The target is urease subunit gamma from bacteria.

Target sequence: MILNPIEKEKLFLFMAGELAKQRKEKGLKLNYPEAAAILSCFILEGAREGKSVATLMKEGKHVLTADDVMEGIPEMLDHIQVEATFPDGTKLVTIHDPIQ

Starting binder: DEEALRRLRRLFEEGEEEFERLLEEVGEAFRRTFGGEPDRLYRLVRSWFRQFANRFLKRVLRRDGERAIARATPELNEFFEWLRDLKEYIERQ

Co-folded model of the target and the binder:
Amino acid sequence: MILNPIEKEKLFLFMAGELAKQRKEKGLKLNYPEAAAILSCFILEGAREGKSVATLMKEGKHVLTADDVMEGIPEMLDHIQVEATFPDGTKLVTIHDPIQ
Amino acid sequence: DEEALRRLRRLFEEGEEEFERLLEEVGEAFRRTFGGEPDRLYRLVRSWFRQFANRFLKRVLRRDGERAIARATPELNEFFEWLRDLKEYIERQ
Repeated sequence: MILNPIEKEKLFLFMAGELAKQRKEKGLKLNYPEAAAILSCFILEGAREGKSVATLMKEGKHVLTADDVMEGIPEMLDHIQVEATFPDGTKLVTIHDPIQ
Repeated sequence: DEEALRRLRRLFEEGEEEFERLLEEVGEAFRRTFGGEPDRLYRLVRSWFRQFANRFLKRVLRRDGERAIARATPELNEFFEWLRDLKEYIERQ
């Protein structure tokens, strides 16, 4: 079966996000790409649900805490930027300092 | 300062070669399992790696460069291990 580009990106992020969530559920500290995957999935799902960019930027700061990630990750992942499809079009979402 | 920056640049140049090789392996696993071209996933993961590398470069400019370099090697290895884990996860689907 051949996936279109949107289906491939969604499937990839789903897998990356699920792997990171399984690690977090086991109590392991997340590394950089795992944190990035979870945050990216949050943005993509929220956009599909029709949340506004402003809402995603506010709520995105509460997806992961510093206790969820390895030392140094909050400082290092100082923003996350994802192009997301909303019901009214495609928009670039940037969340600054997403991990507290 | 200048020496620390050169060492960090070399570290990430060599790390970028390893990153690209591992990312290609993930893409090959994706193509074998699901078919198709994974171009968009490459762009996203590359953006994460570039931000990660850029952050360490900024740290060298603002802090003890030797400490930043010492932190970069284990964190690069975590990134590479994540790519290996993701490849295996894809292969099991």

All structures here are computer models, and every effect on binding is an estimate that no experiment has checked.

## Mutant 1: W48→N

Binder W48, in helix 2, rests against target L13, P33, A36 and A37. With asparagine there, the design is expected to be a much weaker binder, and the model cannot place it reliably on the target. A small polar amide probably cannot cover this nonpolar patch as the indole does. The starting design remains the parent sequence, the best so far and the basis for the next mutant.

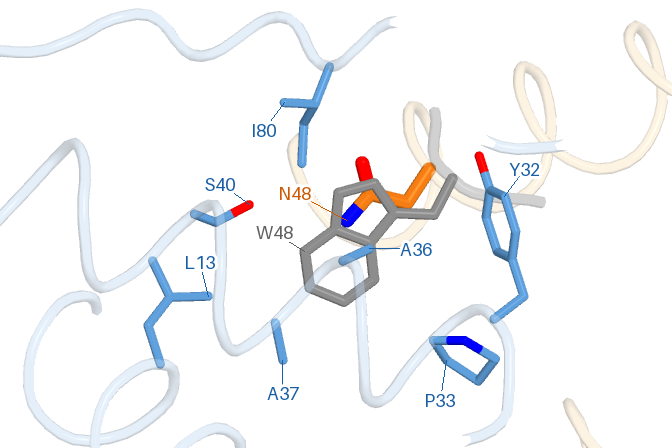
W48→N near target L13, P33, A36 and A37, with the old side chain gray, the new one orange and target residues blue. In every panel, a dashed line is a polar contact in that particular model; the text counts only contacts that most of the models share.

## Mutant 2: Q51→V

Q51, in binder helix 2, hydrogen-bonds to target Y32, D78 and the H79 backbone. The valine mutant is a poorer predicted binder. V51 keeps only a nonpolar contact with Y32, and binder R55 loses its hydrogen bond to the target E75 backbone. Valine may suit this polar site badly, and its branched shape is also unfavorable in a helix.

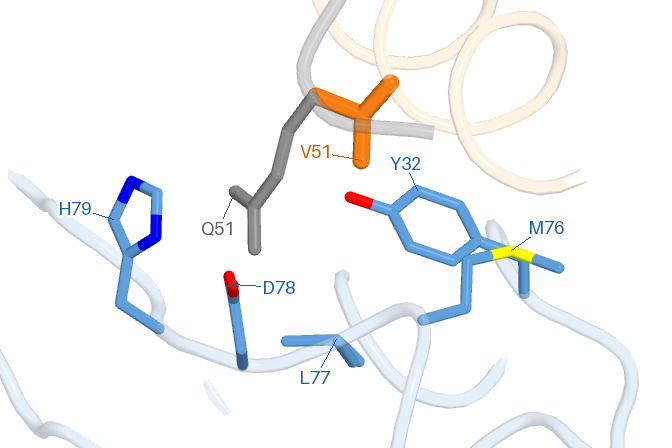
Q51→V beside target Y32, D78 and H79.

## Mutant 3: L41→F

Binder L41, early in helix 2, touches target F12. Phenylalanine gives a better predicted binder. F41 reaches both F12 and L13, while binder V26 gains contact with target F12 and binder W48 with target I80. The larger ring likely fills this hydrophobic space more completely. L41→F enters the parent sequence.

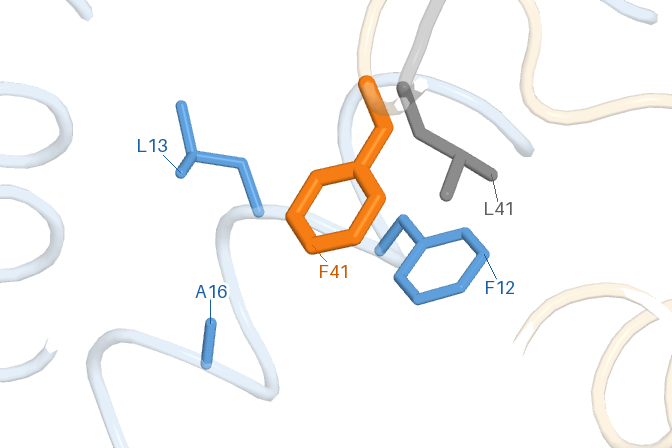
L41→F with target F12, L13 and A16.

## Mutant 4: Q93→E

The binder's last residue, Q93, only grazes target M15. The glutamate mutant is expected to be a weaker binder. E93 is just as peripheral, but binder F30 loses contact with M15. An extra negative charge at the end of a helix and near a nonpolar surface may be unfavorable, though the contacts say little.

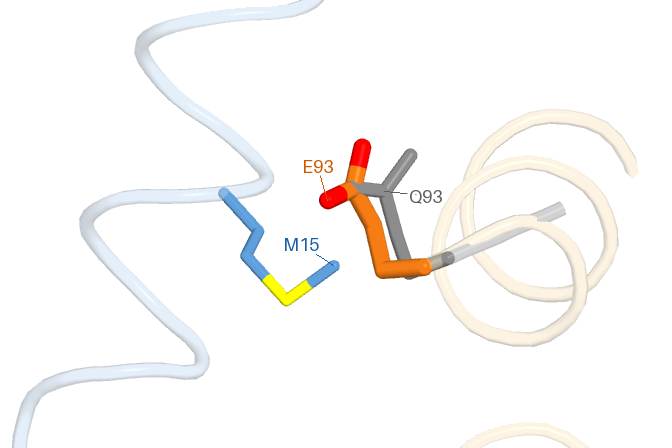
Q93→E next to target M15.

## Mutant 5: R59→I and E75→M

Binder R59, in helix 2, lies against target M76, and the binder's own E75, in helix 3, brushes target E71 and M76. Replacing both gives a design expected to be a stronger binder. M75 now settles against target M76 and I59 against target E75, which also forms a salt bridge with binder R63. Binder R55 gains contact with target D78, although F41 slips off target L13.

Nonpolar cover around M76 and removal of an acid from an acidic neighborhood are both plausible causes, and the two replacements cannot be credited separately. Both join the parent sequence.

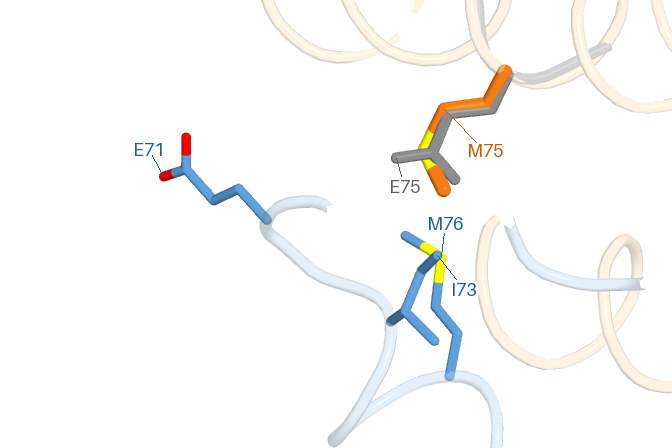
Binder E75→M among target E71, I73 and M76.

## Mutant 6: R40→N and W48→S

In binder helix 2, R40 contacts target E9 and hydrogen-bonds to the target E83 backbone, while W48 covers the patch from L13 to A37. This pair makes a poorer predicted binder. N40 still touches E9 but loses the hydrogen bonds, and S48 hardly reaches target Y32 and A36. In helix 3, binder E78 and W82 let go of target N31 and E34, respectively. Losing the indole fits the result of mutant 1, but R40→N may contribute.

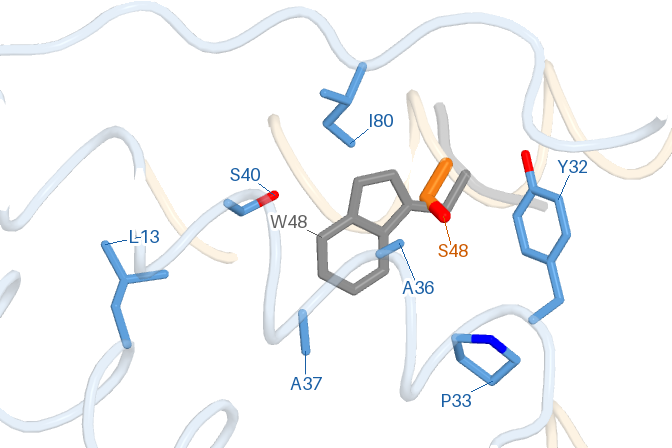
W48→S facing target L13, Y32, P33, A36 and A37.

## Mutant 7: D39→P

Binder D39, near the start of helix 2, makes a backbone hydrogen bond with target E9. The proline mutant is expected to bind about as well as the parent sequence. That bond and the salt bridge from binder R63 disappear, while binder F41 gains target L13 and A16, so the changes may offset each other. Proline is often tolerated in a helix's first turn, but it is not carried forward.

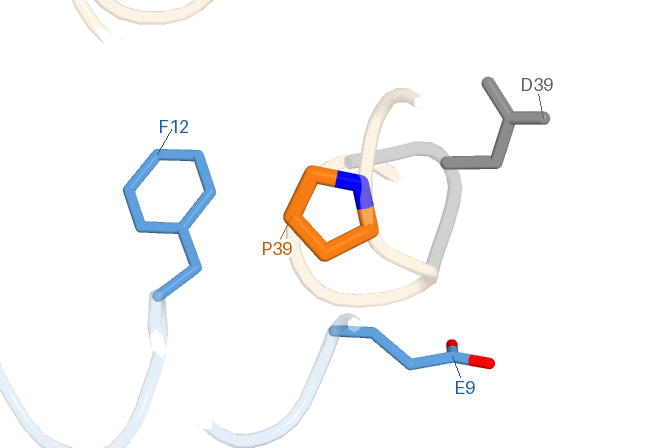
D39→P near target E9 and F12, with the old binder laid onto the new pose.

## Mutant 8: E78→Q

Binder E78, in helix 3, hydrogen-bonds to target N31 and also touches M70. Predicted binding is essentially unchanged with glutamine. Q78 stays against both residues without the hydrogen bonds, and binder F41 regains target L13. Neither the charge nor those bonds seem essential. The parent sequence keeps E78.

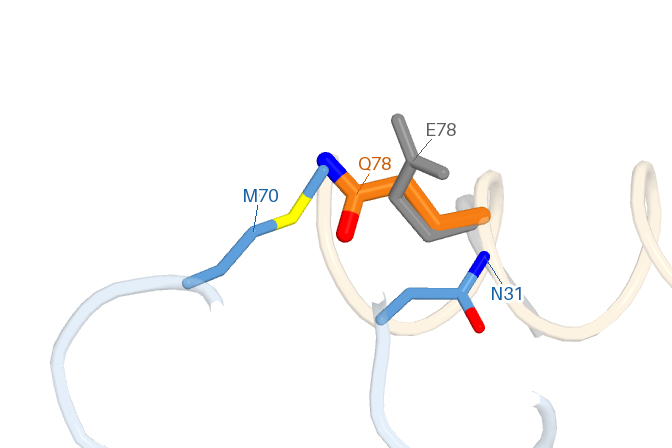
E78→Q with target N31 and M70.

## Mutant 9: F30→G

F30, in binder helix 1, presses against target K8, F12 and M15. The glycine mutant is a better predicted binder. G30 scarcely meets F12, and binder V26 and L86 lose that residue too. However, binder F34 now reaches F12, F41 touches target L13, and Y89 hydrogen-bonds to target Q22.

Removing the ring may let neighboring side chains seat better, although the contacts alone do not clearly explain a gain from so drastic a cut. F30→G is added to the parent sequence.

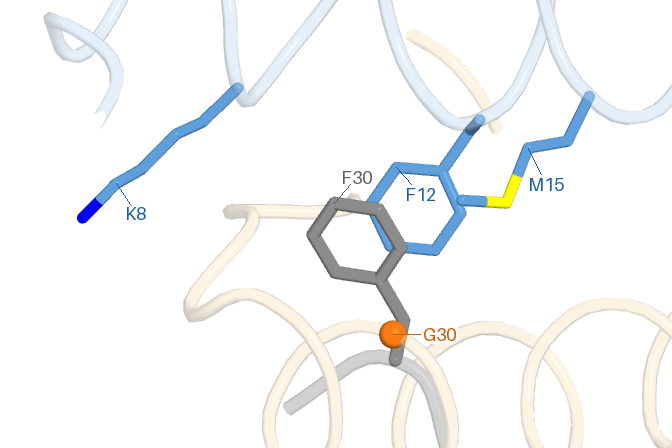
F30→G opposite target K8, F12 and M15.

## Mutant 10: W82→I

Binder W82, in helix 3, lies over target P33 and E34. With isoleucine, the design is expected to be a far weaker binder. I82 still touches both and adds A16, but binder D85 loses its salt bridge to target R23 and sits close to the like-charged E34. Binder E78 also loses its hydrogen bond to target N31. The broad indole probably holds helix 3 in a position that suits these polar neighbors.

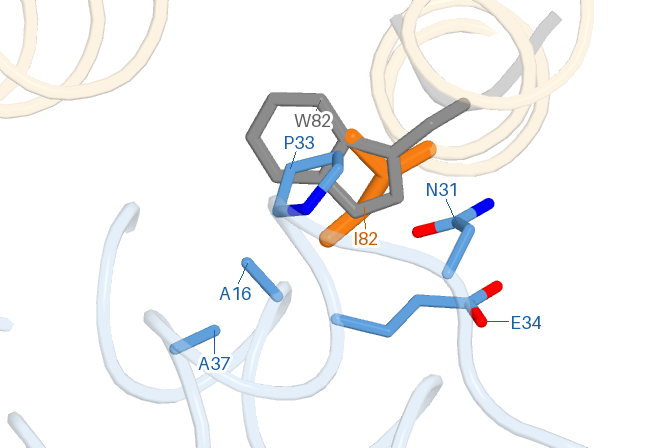
W82→I with target A16, P33 and E34.

## Mutant 11: F52→L and F56→I

These two rings in binder helix 2 both touch target M76, and F52 also meets Y32. The double mutant is a comparable predicted binder. L52 and I56 preserve those contacts, and target Y32 gains backbone hydrogen bonds with binder residues 48 and 52, while binder I59 and R63 release target E75. Nonpolar character seems to matter more here than aromaticity. Neither replacement is retained.

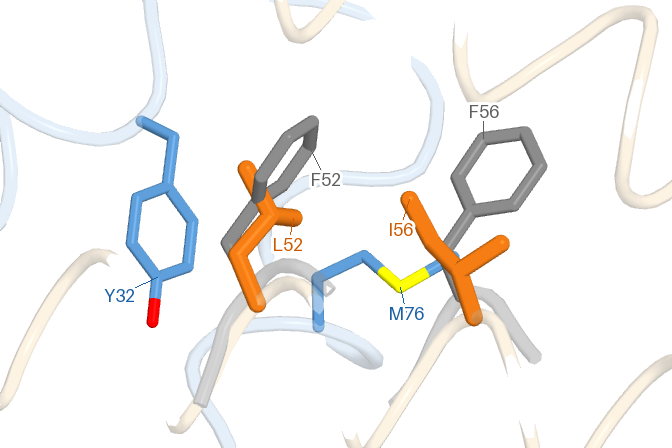
F52→L and F56→I against target Y32 and M76.

## Mutant 12: Q93→L

In the current parent sequence, binder Q93 rests on target M15. Leucine yields a poorer predicted binder. L93 makes only a glancing contact, and binder F52, D85 and L86 lose packing against target M76, R23 and A16, respectively. New backbone hydrogen bonds to target E9 and a salt bridge from binder R71 to target E75 apparently do not compensate. Greater hydrophobicity alone does not seem to help at this terminus.

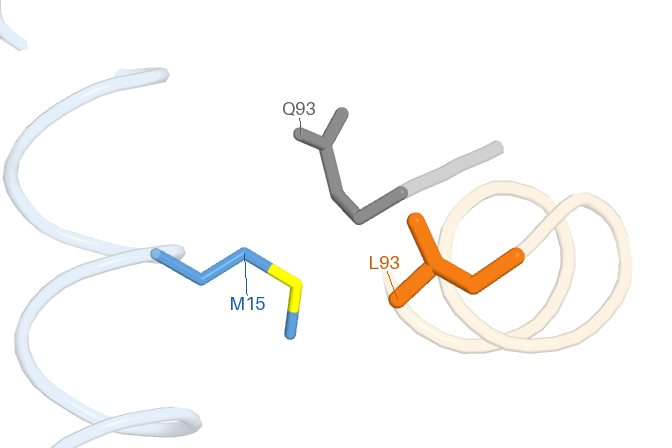
Q93→L beside target M15.

## Mutant 13: F52→L and R71→L

Binder F52 touches target Y32 and M76, whereas R71, in helix 3, has no lasting contact with the target. Together the replacements leave expected binding about the same. L52 keeps both partners and L71 reaches target E71, but binder R63 loses its salt bridge and Y89 its bond to target Q22. Leucine again appears adequate at position 52. The parent sequence is unchanged.

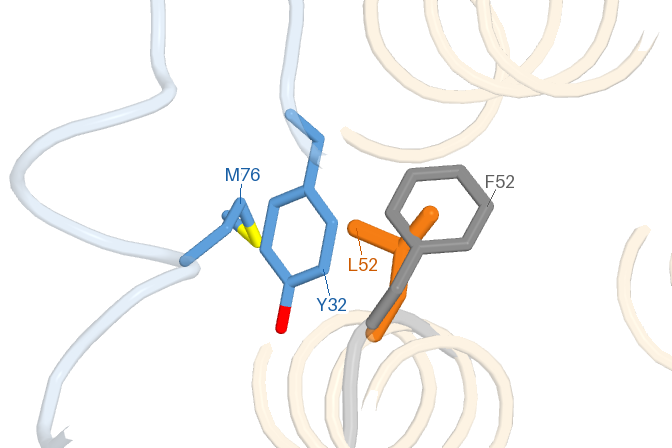
F52→L with target Y32 and M76.

## Mutant 14: N54→R

N54, in binder helix 2, does not consistently touch the target. The arginine mutant is neither a better nor a poorer predicted binder. R54 finds no stable partner either, which probably explains why the added charge has little effect. It is not adopted.

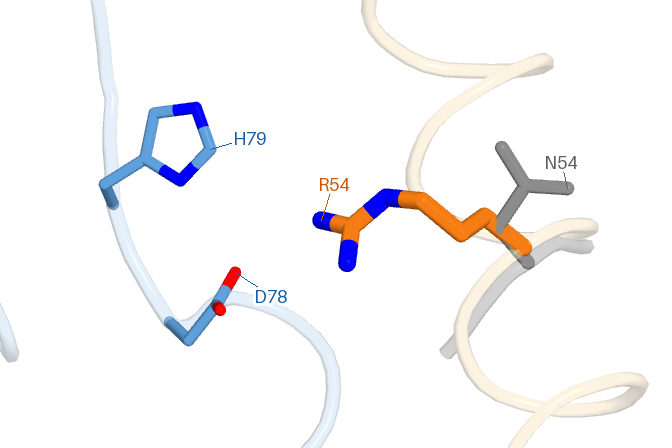
N54→R in the vicinity of target D78 and H79.

## Mutant 15: G27→M and Q51→W

Binder G27, in helix 1, lightly touches target F12, and Q51 hydrogen-bonds to target D78 and the H79 backbone. The combination is expected to be a weaker binder. M27 makes no lasting contact, and W51 bonds to D78 but loses the H79 backbone bond. Binder R40, Y89 and Q93 also lose their links to target E83, Q22 and M15, respectively, despite gains around E9. Added bulk at either position could be shifting the binder.

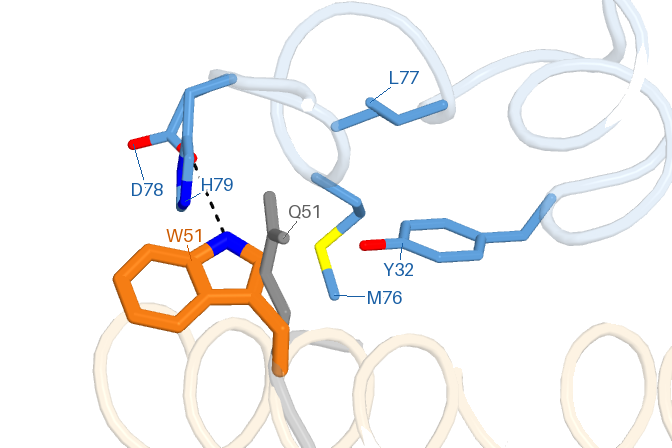
Q51→W among target Y32, D78 and H79.

## Mutant 16: Q51→N

Here binder Q51, with its bonds to target D78 and H79, is replaced alone. Asparagine gives a similar predicted binder. The shorter amide only skims target Y32 and H79, so the hydrogen bonds appear dispensable. Their loss is therefore unlikely to be the whole explanation for mutant 2, and a modest polar side chain may be enough. Q51 stays.

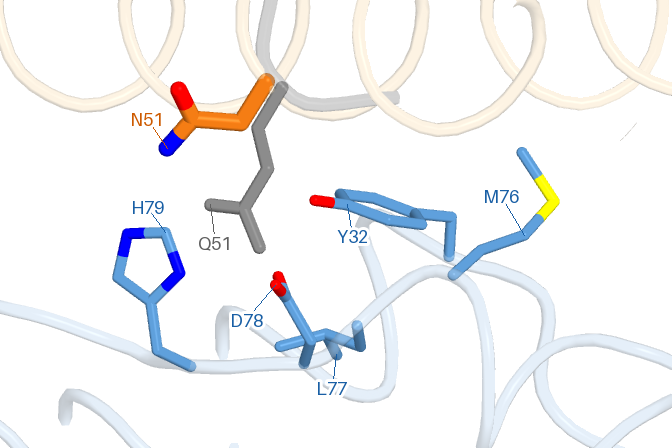
Q51→N near target Y32, D78 and H79.

## Mutant 17: E78→D

Binder E78 hydrogen-bonds to target N31 and lies against M70. Expected binding changes little with aspartate. Binder D78 retains only a packing contact with N31. As with glutamine, the result suggests a tolerant position, and the parent sequence stays as it is.

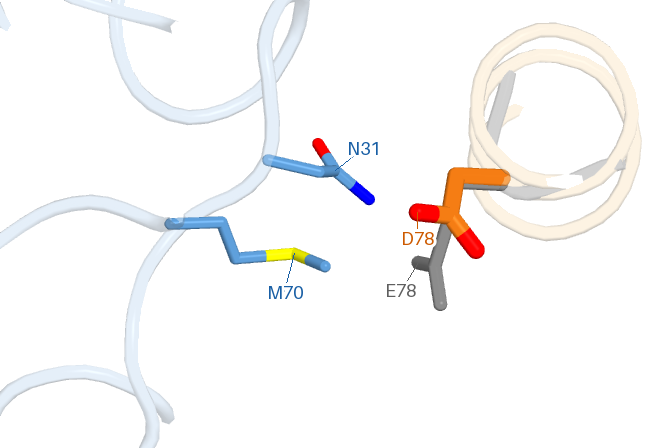
Binder E78→D with target N31 and M70.

## Mutant 18: E37→K and Q93→V

Binder E37, in the loop before helix 2, grazes target E9 and F12, and Q93 rests on target M15. This mutant is a poorer predicted binder. K37 forms no salt bridge with E9, V93 hardly touches M15, and binder Y89 loses its bond to target Q22, although the backbone of binder residues 40 and 41 gains bonds to E9. The decline agrees with the other replacements of Q93, but E37→K may share responsibility.

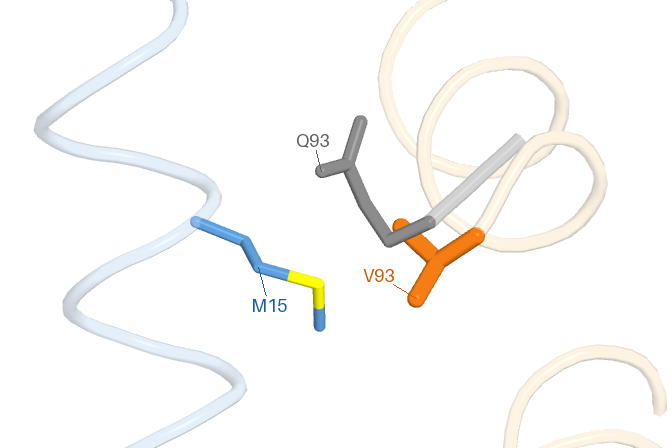
Q93→V next to target M15.

## Mutant 19: F56→K

Binder F56, in helix 2, sits against target M76. With lysine, the design is expected to be a weaker binder. K56 still touches M76, but binder E78 loses target M70. Since isoleucine was tolerated in mutant 11, the likely problem is a charge placed against the nonpolar methionine.

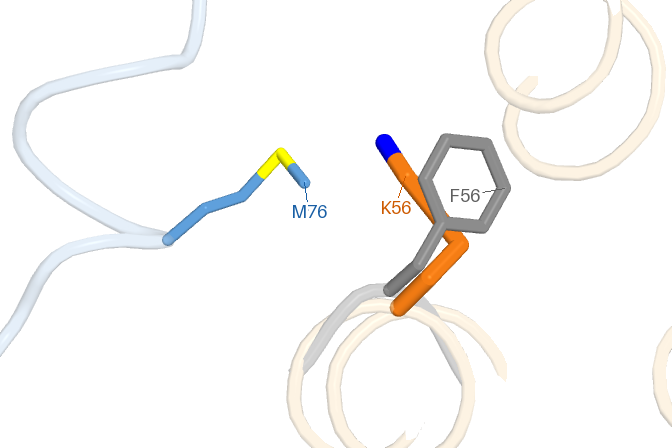
F56→K against target M76.

## The resulting design

The best design is mutant 9, which carries F30→G, L41→F, R59→I and E75→M. It is expected to be a much stronger binder than the starting design, and its interface is modeled with confidence.

Final sequence: DEEALRRLRRLFEEGEEEFERLLEEVGEAGRRTFGGEPDRFYRLVRSWFRQFANRFLKIVLRRDGERAIARATPMLNEFFEWLRDLKEYIERQ

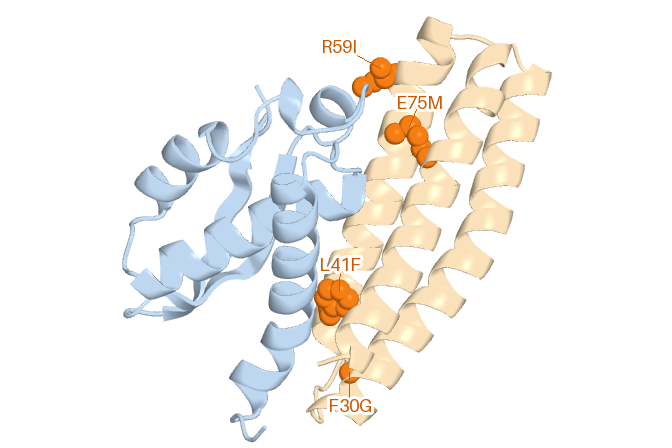
The whole final complex, with the target pale blue, the binder pale orange and side chains that differ from the start shown as orange spheres.

The predictions favor a hydrophobic interface built around two binder tryptophans: W48 over target L13, P33, A36 and A37, and W82 over target P33 and E34. Shrinking either is the costliest kind of change seen. On target F12 and L13, phenylalanine is preferred to leucine at binder position 41, while nearby position 30 does better with glycine than with a ring. Around target M76, the models favor nonpolar side chains at binder positions 52, 56, 59 and 75, and those at 52 and 56 need not be aromatic.

At the polar rim, binder R55, R63 and D85 form modeled salt bridges with target D78, E75 and R23, respectively. Binder position 51 accepts either amide, position 78 accepts glutamate, glutamine or aspartate, and glutamine is the best residue tried at 93. The predictions argue against valine at 51, lysine at 56, an acidic or aliphatic residue at 93, and any shift that brings binder D85 close to target E34.